# Designing a minibinder against a regulator of nucleoside diphosphate kinase

The target is the regulator of nucleoside diphosphate kinase from Magnetospirillum, possibly just one domain of it.

Target sequence: MRSDASLPPIIVSREDAERLWALCGLLWETVPKIAAFLEEELDRADTVACADLAADIVRMGSSVRFRDEATGIPAQATLVYPGQEDADRHLVSVLSPVGAALLGLRPGQSINFKLANGRMRRLTVLAVKNPPENGRVFRAA

The site combines a helical stretch, from Glu15 to Thr30, with loop residues Val31 and Tyr81 to Glu85. The binder, 78 residues long, meets it mainly through two helices.

Starting binder: NNKRLISKEKLIKKVFRLIEFLRSAKKRGYSRAEIEETAEIFRPALEWLLKKEFNEEETKEILELYKREFEELLRENN

The predicted pose of the binder on its target:
């Protein structure tokens, strides 16, 4: 079994990192495998000020076009915090396998990740759009 | 077997940790708007967890606790 240890550390804004750490702590008992993965990625991440985050890095709120390498079929996801999911609008939680895998990647980068059913998948990022001027994609309560 | 992954007592402690995060963020320079935004990020995540682990009445009770504690936080320093 090979890990995907060849991936570089992710680059994440300080605010996203702090919020995600808090949420991993909240959700640890319910989604321990994904929470542990995110904590490992955050622990080895390069944390930068939001203004210094490169425009092409997947961050919270990014709209990401990617390709499933098994099928070659493009897909789209907007990366959101847990509880903000909406399949019809392609809003994908960072605590989903796909969402956790996408965080911190750039166009041209690929990652192997494990689906909930244990199957390994590989994704390649094709394009990243920055979040709107307000920062992040949120829904009013 | 209806085994909970987290006790109500532990969940309530996590709510207070979220509130303490928000209080600490205020001291670290988050604006009021950023604190409110962060609280609204936390609320749907908390609700998702509660709906998975607790009944409707317990979910409502704990969400009201979160709301009340956050409102109290906003009143501090006013």

All structures and binding effects here are computed, not measured. Each variant mutates the working design, the best binder so far, and replaces it only by coming out ahead.

## F42E

Phe42, in the binder's second helix, rests against the target's Ala22 and Leu23. What does glutamate do here?

Prediction: The variant underperforms in silico. Glu42 only grazes Leu23, and binder Trp48 and Lys52 lose target Thr30. A carboxylate is probably a poor partner for this nonpolar patch.

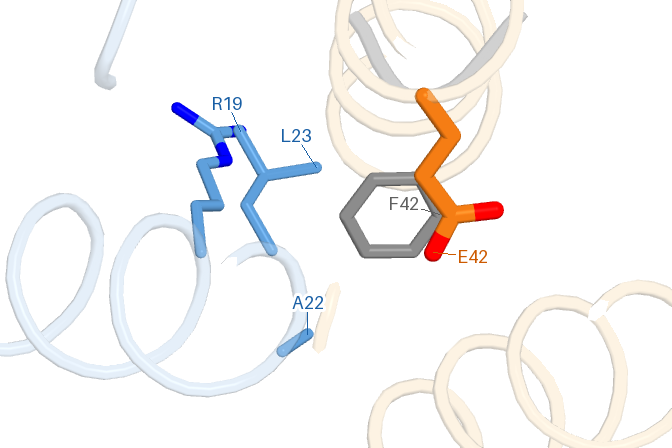
F42E beside target Ala22 and Leu23, with the old side chain gray, the new one orange and target residues blue. Only one of the repeated predictions is pictured each time, with dashes for its possible hydrogen bonds; the discussion ignores those that don't recur across predictions.

## I41K

The binder's Ile41, also in the second helix, lies against target Arg19 and Tyr81. How does lysine compare?

Prediction: It comes out behind. Lys41 keeps both contacts but brings positive charge near Arg19. Repulsion may add to the cost of losing a branched hydrophobic side chain.

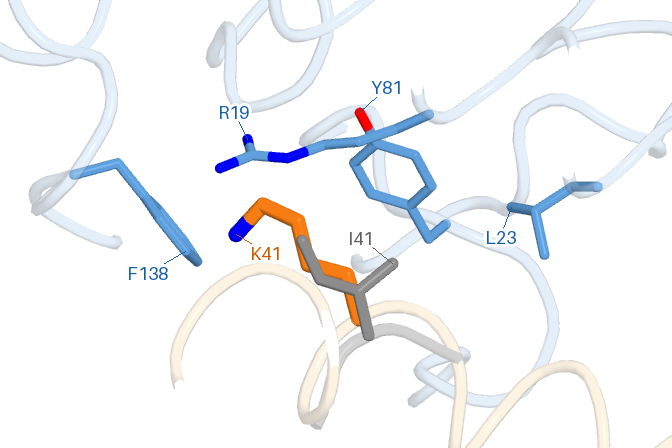
I41K with target Arg19, Leu23 and Tyr81.

## L5E

Leu5, in a loop near the binder's N-terminus, touches target Glu29. What follows if it becomes glutamate?

Prediction: The predicted effect is negative. Glu5 finds no stable partner, and binder Trp48 loses target Thr30. The new acid plausibly avoids the like charge of Glu29.

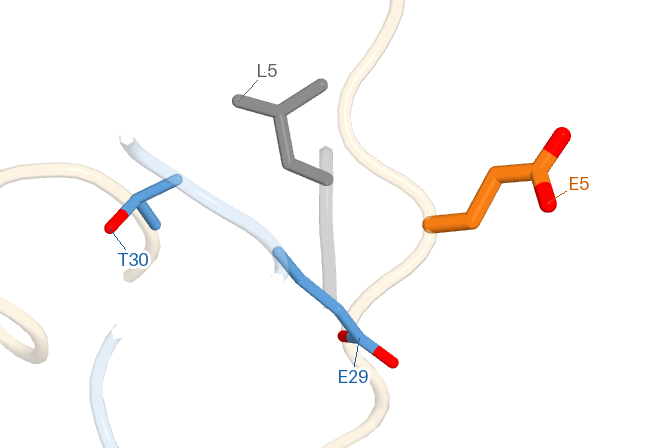
L5E with target Glu29 and Thr30.

## Y30K + P44T

The binder's loop residue Tyr30 touches target Glu15 and hydrogen-bonds to Glu18, while Pro44, in its second helix, sits against target Gly83. What does replacing both do?

Prediction: The pair is predicted to improve binding and enters the working design. Lys30 makes no lasting contact, and Thr44 only brushes target Pro82, Gly83 and Gln84. Binder Trp48 gains target Gly83 and binder Glu37 settles against target Arg19, though Lys52 loses target Thr30. Removing proline may let the helix seat better, but neither mutation can be credited separately.

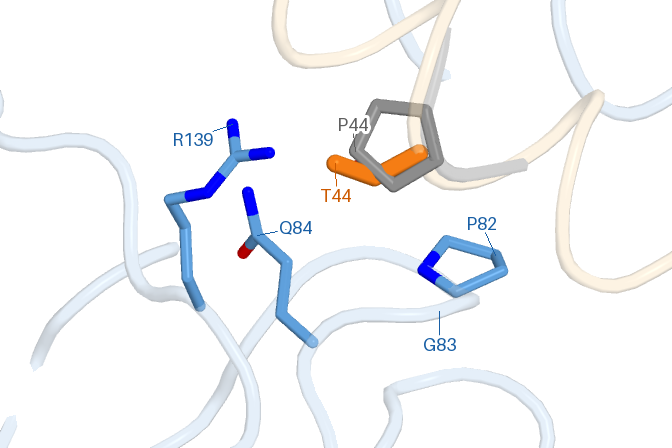
P44T with target Pro82, Gly83 and Gln84.

## K52R

Lys52, in the binder's second helix, now has no steady partner. Does arginine change matters?

Prediction: The effect is neutral. Arg52 skims target Thr30 and Val31, apparently too lightly to count.

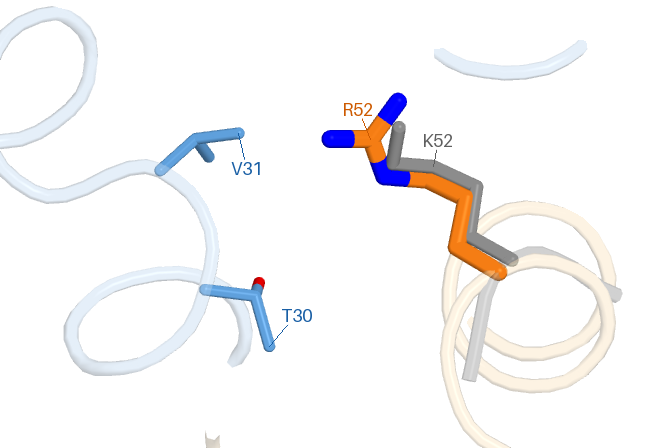
K52R with target Thr30 and Val31.

## N55S

The binder's Asn55 lies in a loop with no regular target contact. What happens with serine?

Prediction: Modelled binding stays about level. Ser55 is equally detached, which likely explains it, and a new contact between binder Lys10 and target Glu29 brings no evident benefit.

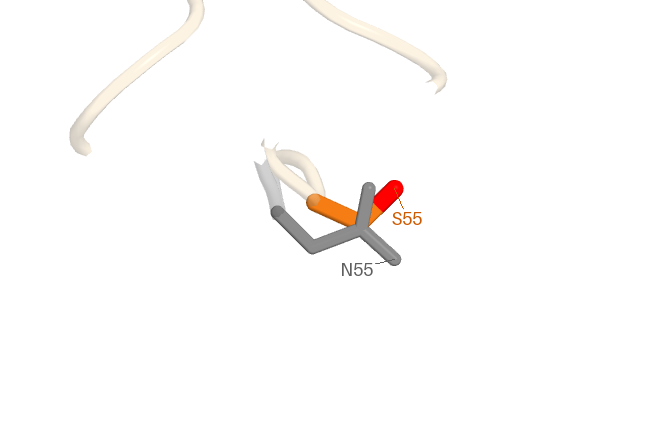
N55S, with no target residue near enough to draw.

## L11T + I41T

Leu11, in the binder's first helix, just reaches target Leu26; Ile41 now contacts target Arg19, Tyr81 and Val137. How does threonine fare at both positions?

Prediction: By the model, this variant is less likely to bind. Thr11 loses touch with the target, and Thr41 retains only Tyr81. Smaller, more polar side chains probably cover less hydrophobic surface, though either mutation could be responsible.

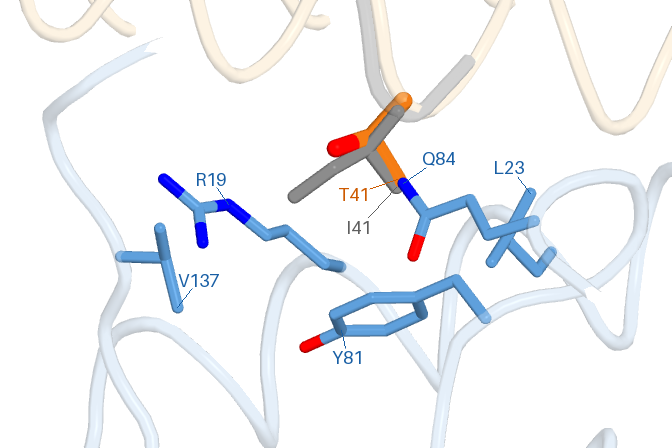
I41T with target Arg19, Tyr81 and Val137.

## K14M + I41E

Lys14, in the binder's first helix, hydrogen-bonds to the backbone of target Gly25, lies on Leu26 and forms a salt bridge with Glu29. Binder Ile41 meets target Arg19, Tyr81 and Val137. What do methionine and glutamate bring?

Prediction: The variant falls far behind. Met14 touches Leu26 and Glu29 but cannot reproduce lysine's polar bonds. Glu41 keeps Tyr81 and pairs with Arg19, yet loses Val137, while binder Leu18 loses target Leu26. The new salt bridge seems insufficient to offset these losses, whose separate costs are unknown.

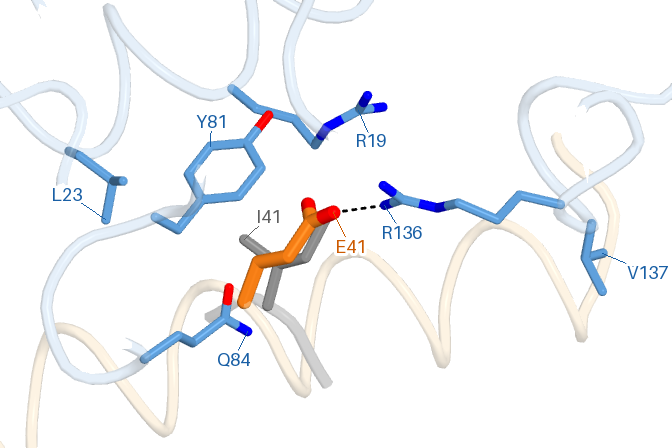
I41E with target Arg19, Tyr81 and Val137.

## R28K + L46F

Arg28, in the binder's first helix, forms a salt bridge with target Glu18, and Leu46, in the second, contacts target Leu26. What is the effect of lysine and phenylalanine?

Prediction: Together they are predicted to impair binding. Lys28 loses the salt bridge. Phe46 stays on Leu26, but binder Leu49 parts from target Leu27. The larger ring may disturb neighboring packing, although it is not tested alone.

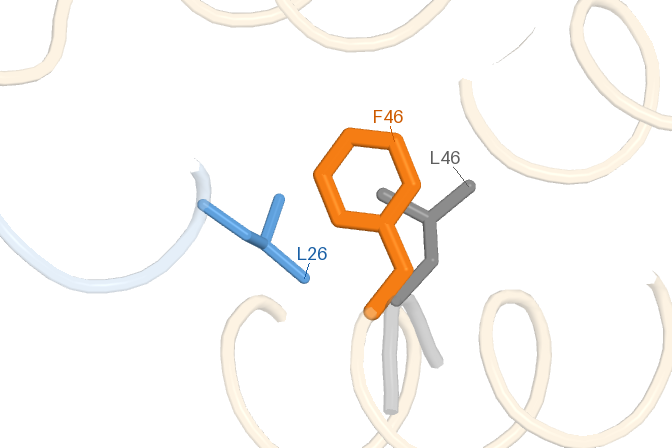
L46F with target Leu26.

## E37K + R43Y

In the binder's second helix, Glu37 forms a salt bridge with target Arg19, touches Val137 and lies near the like-charged Glu15. Binder Arg43 sits near target Arg139. How do these two mutations play out?

Prediction: Little changes in silico. Lys37 trades the salt bridge for a like charge beside Arg19, and Tyr43 has no steady partner. Relief of the old repulsions may balance the new one.

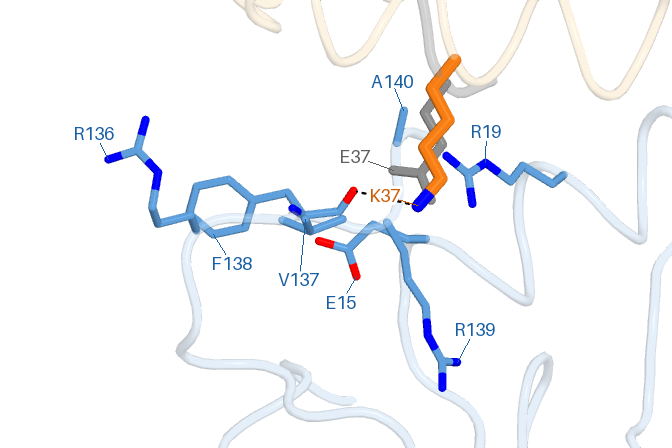
E37K with target Glu15, Arg19 and Val137.

## F21N + A45F

Phe21, in the binder's first helix, covers target Glu18 and Ala22; Ala45, in the second, touches target Pro82. What if one shrinks and the other grows?

Prediction: The variant underperforms in the model. Asn21 hardly reaches its partners. Phe45 adds target Leu23, Leu26 and Leu27, but binder Trp48 and Leu49 both lose Leu27, and Lys14 loses its hydrogen bond to target Gly25. Crowding at 45, lost packing at 21, or both may be the cause.

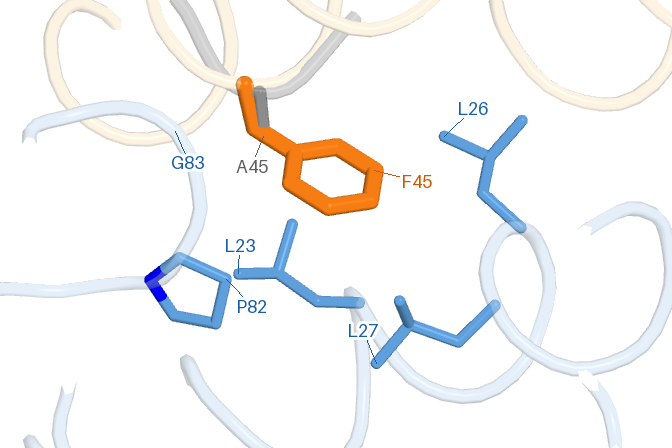
A45F with target Leu23, Leu26, Leu27 and Pro82.

## R28L + E37Q

Binder Arg28 and Glu37 form salt bridges with target Glu18 and Arg19, respectively. What happens when both become uncharged?

Prediction: The variant roughly ties with the working design. Leu28 makes no steady contact, while Gln37 lies against Arg19 and hydrogen-bonds to it. Neither salt bridge appears essential, perhaps because water competes for such charges.

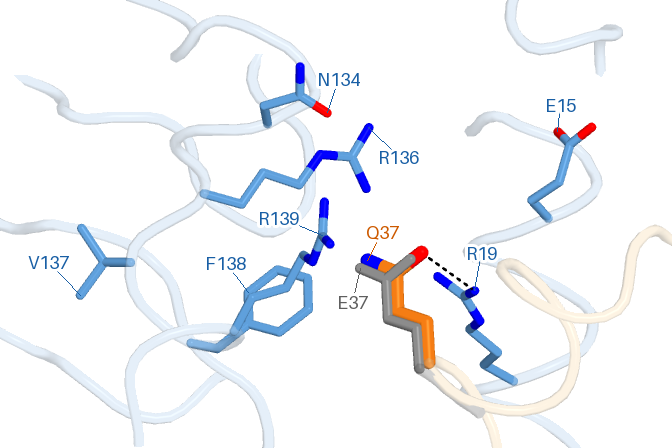
E37Q with target Glu15, Arg19 and Val137.

## E37F + T38E

Binder Glu37 pairs with target Arg19, and its helix neighbor Thr38 hydrogen-bonds to the same arginine. What comes of an aromatic ring at 37 and an acid at 38?

Prediction: The net effect is negligible. Phe37 lies against target Arg19, Arg136 and Val137. Binder Glu38 and Glu34 form salt bridges with Arg19, and Lys30 with target Glu18, but Ile41 loses Arg19. The interactions seem to be exchanged for others of similar worth.

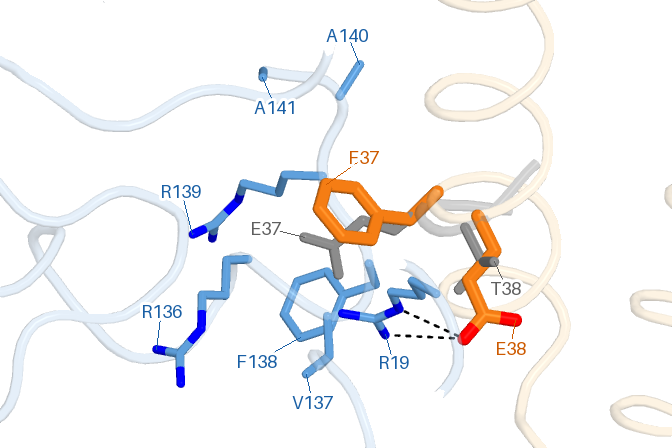
E37F + T38E with target Arg19, Arg136 and Val137.

## F21L + E37R

Binder Phe21 contacts target Glu18 and Ala22, and Glu37 pairs with target Arg19. How do leucine and arginine do in their places?

Prediction: Computed binding is about the same. Leu21 keeps only Ala22, which may suffice. Arg37 puts like charge near Arg19, reinforcing the impression that position 37 is tolerant.

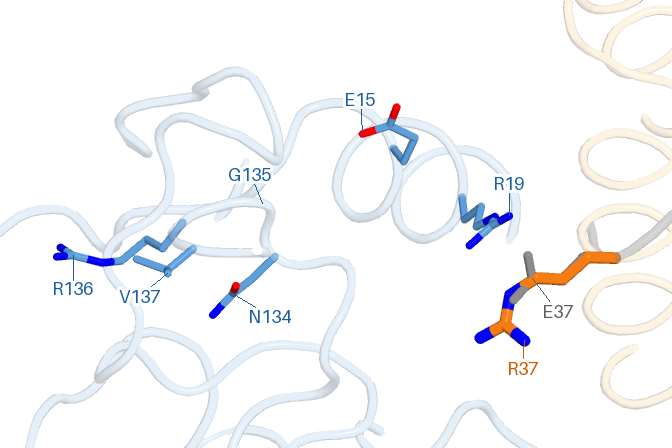
E37R with target Glu15, Arg19 and Val137.

## F21Y

The ring of binder Phe21 rests on target Glu18 and Ala22. What does adding a hydroxyl do?

Prediction: The variant comes out even. Tyr21 touches and hydrogen-bonds to Glu18 but gives up Ala22, so gain and loss may cancel.

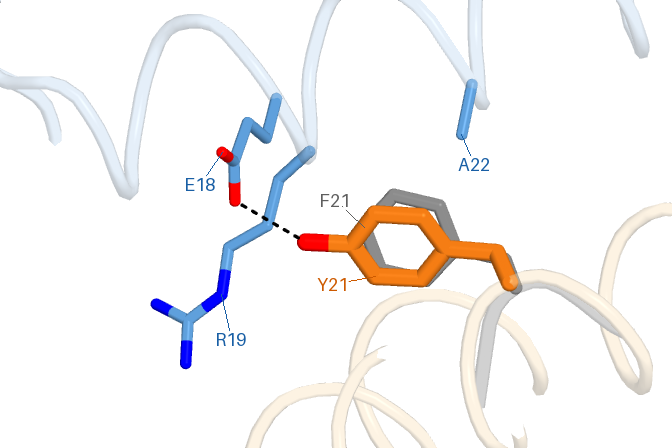
F21Y with target Glu18 and Ala22.

## L49R

Leu49, in the binder's second helix, nestles against target Leu26, Leu27 and Thr30. How does arginine fare here?

Prediction: It outperforms leucine in silico and joins the working design. Arg49 lies along target Leu27 and Glu29, forms a salt bridge with Glu29, and hydrogen-bonds to Thr30 and the backbone of Leu26. Binder Glu53 also gains a hydrogen bond to Thr30. Arginine's long stem probably preserves nonpolar contact while its charged tip reaches polar groups that leucine cannot bond with.

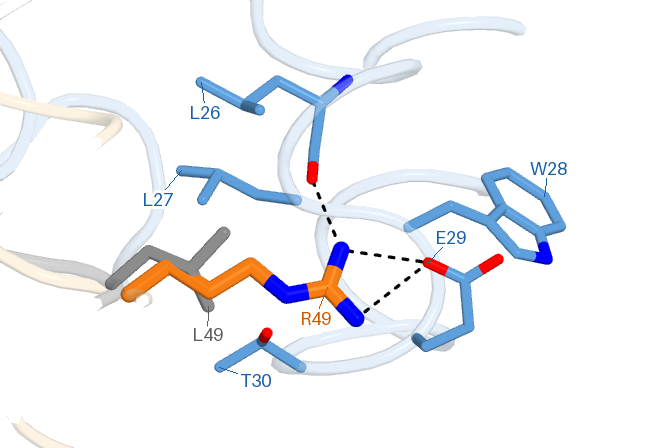
L49R with target Leu26, Leu27, Glu29 and Thr30.

## What this target wants from a binder

The best design carries Y30K + P44T + L49R. It comes out far ahead of the starting binder in the prediction, with a confidently modelled interface.

Final binder: NNKRLISKEKLIKKVFRLIEFLRSAKKRGKSRAEIEETAEIFRTALEWRLKKEFNEEETKEILELYKREFEELLRENN

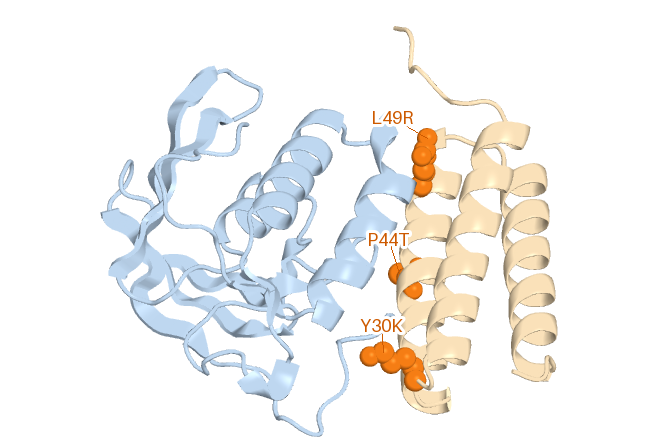
The final complex, with the target pale blue, the binder pale orange and side chains that differ from the start as orange spheres.

The predictions favor a hydrophobic center: binder Leu18, Phe42, Leu46 and Trp48 over target Ala22, Leu23, Leu26 and Leu27, with Ile41 against target Arg19 and Tyr81. Beside it, they favor long, positive side chains at binder positions 14 and 49, which pair with target Glu29 and hydrogen-bond to the nearby backbone. Lys30 and Thr44 are supported only as a pair.

Binder position 21 accepts phenylalanine, leucine or tyrosine, while 28, 37, 38, 43, 52 and 55 tolerate at least some change without gain. The predictions argue against acids at 5 and 42 and against lysine at 41. Less certainly, since these mutations come in pairs, they also disfavor threonine or glutamate at 41, removing the charge at 14, and bulky rings at 45 or 46.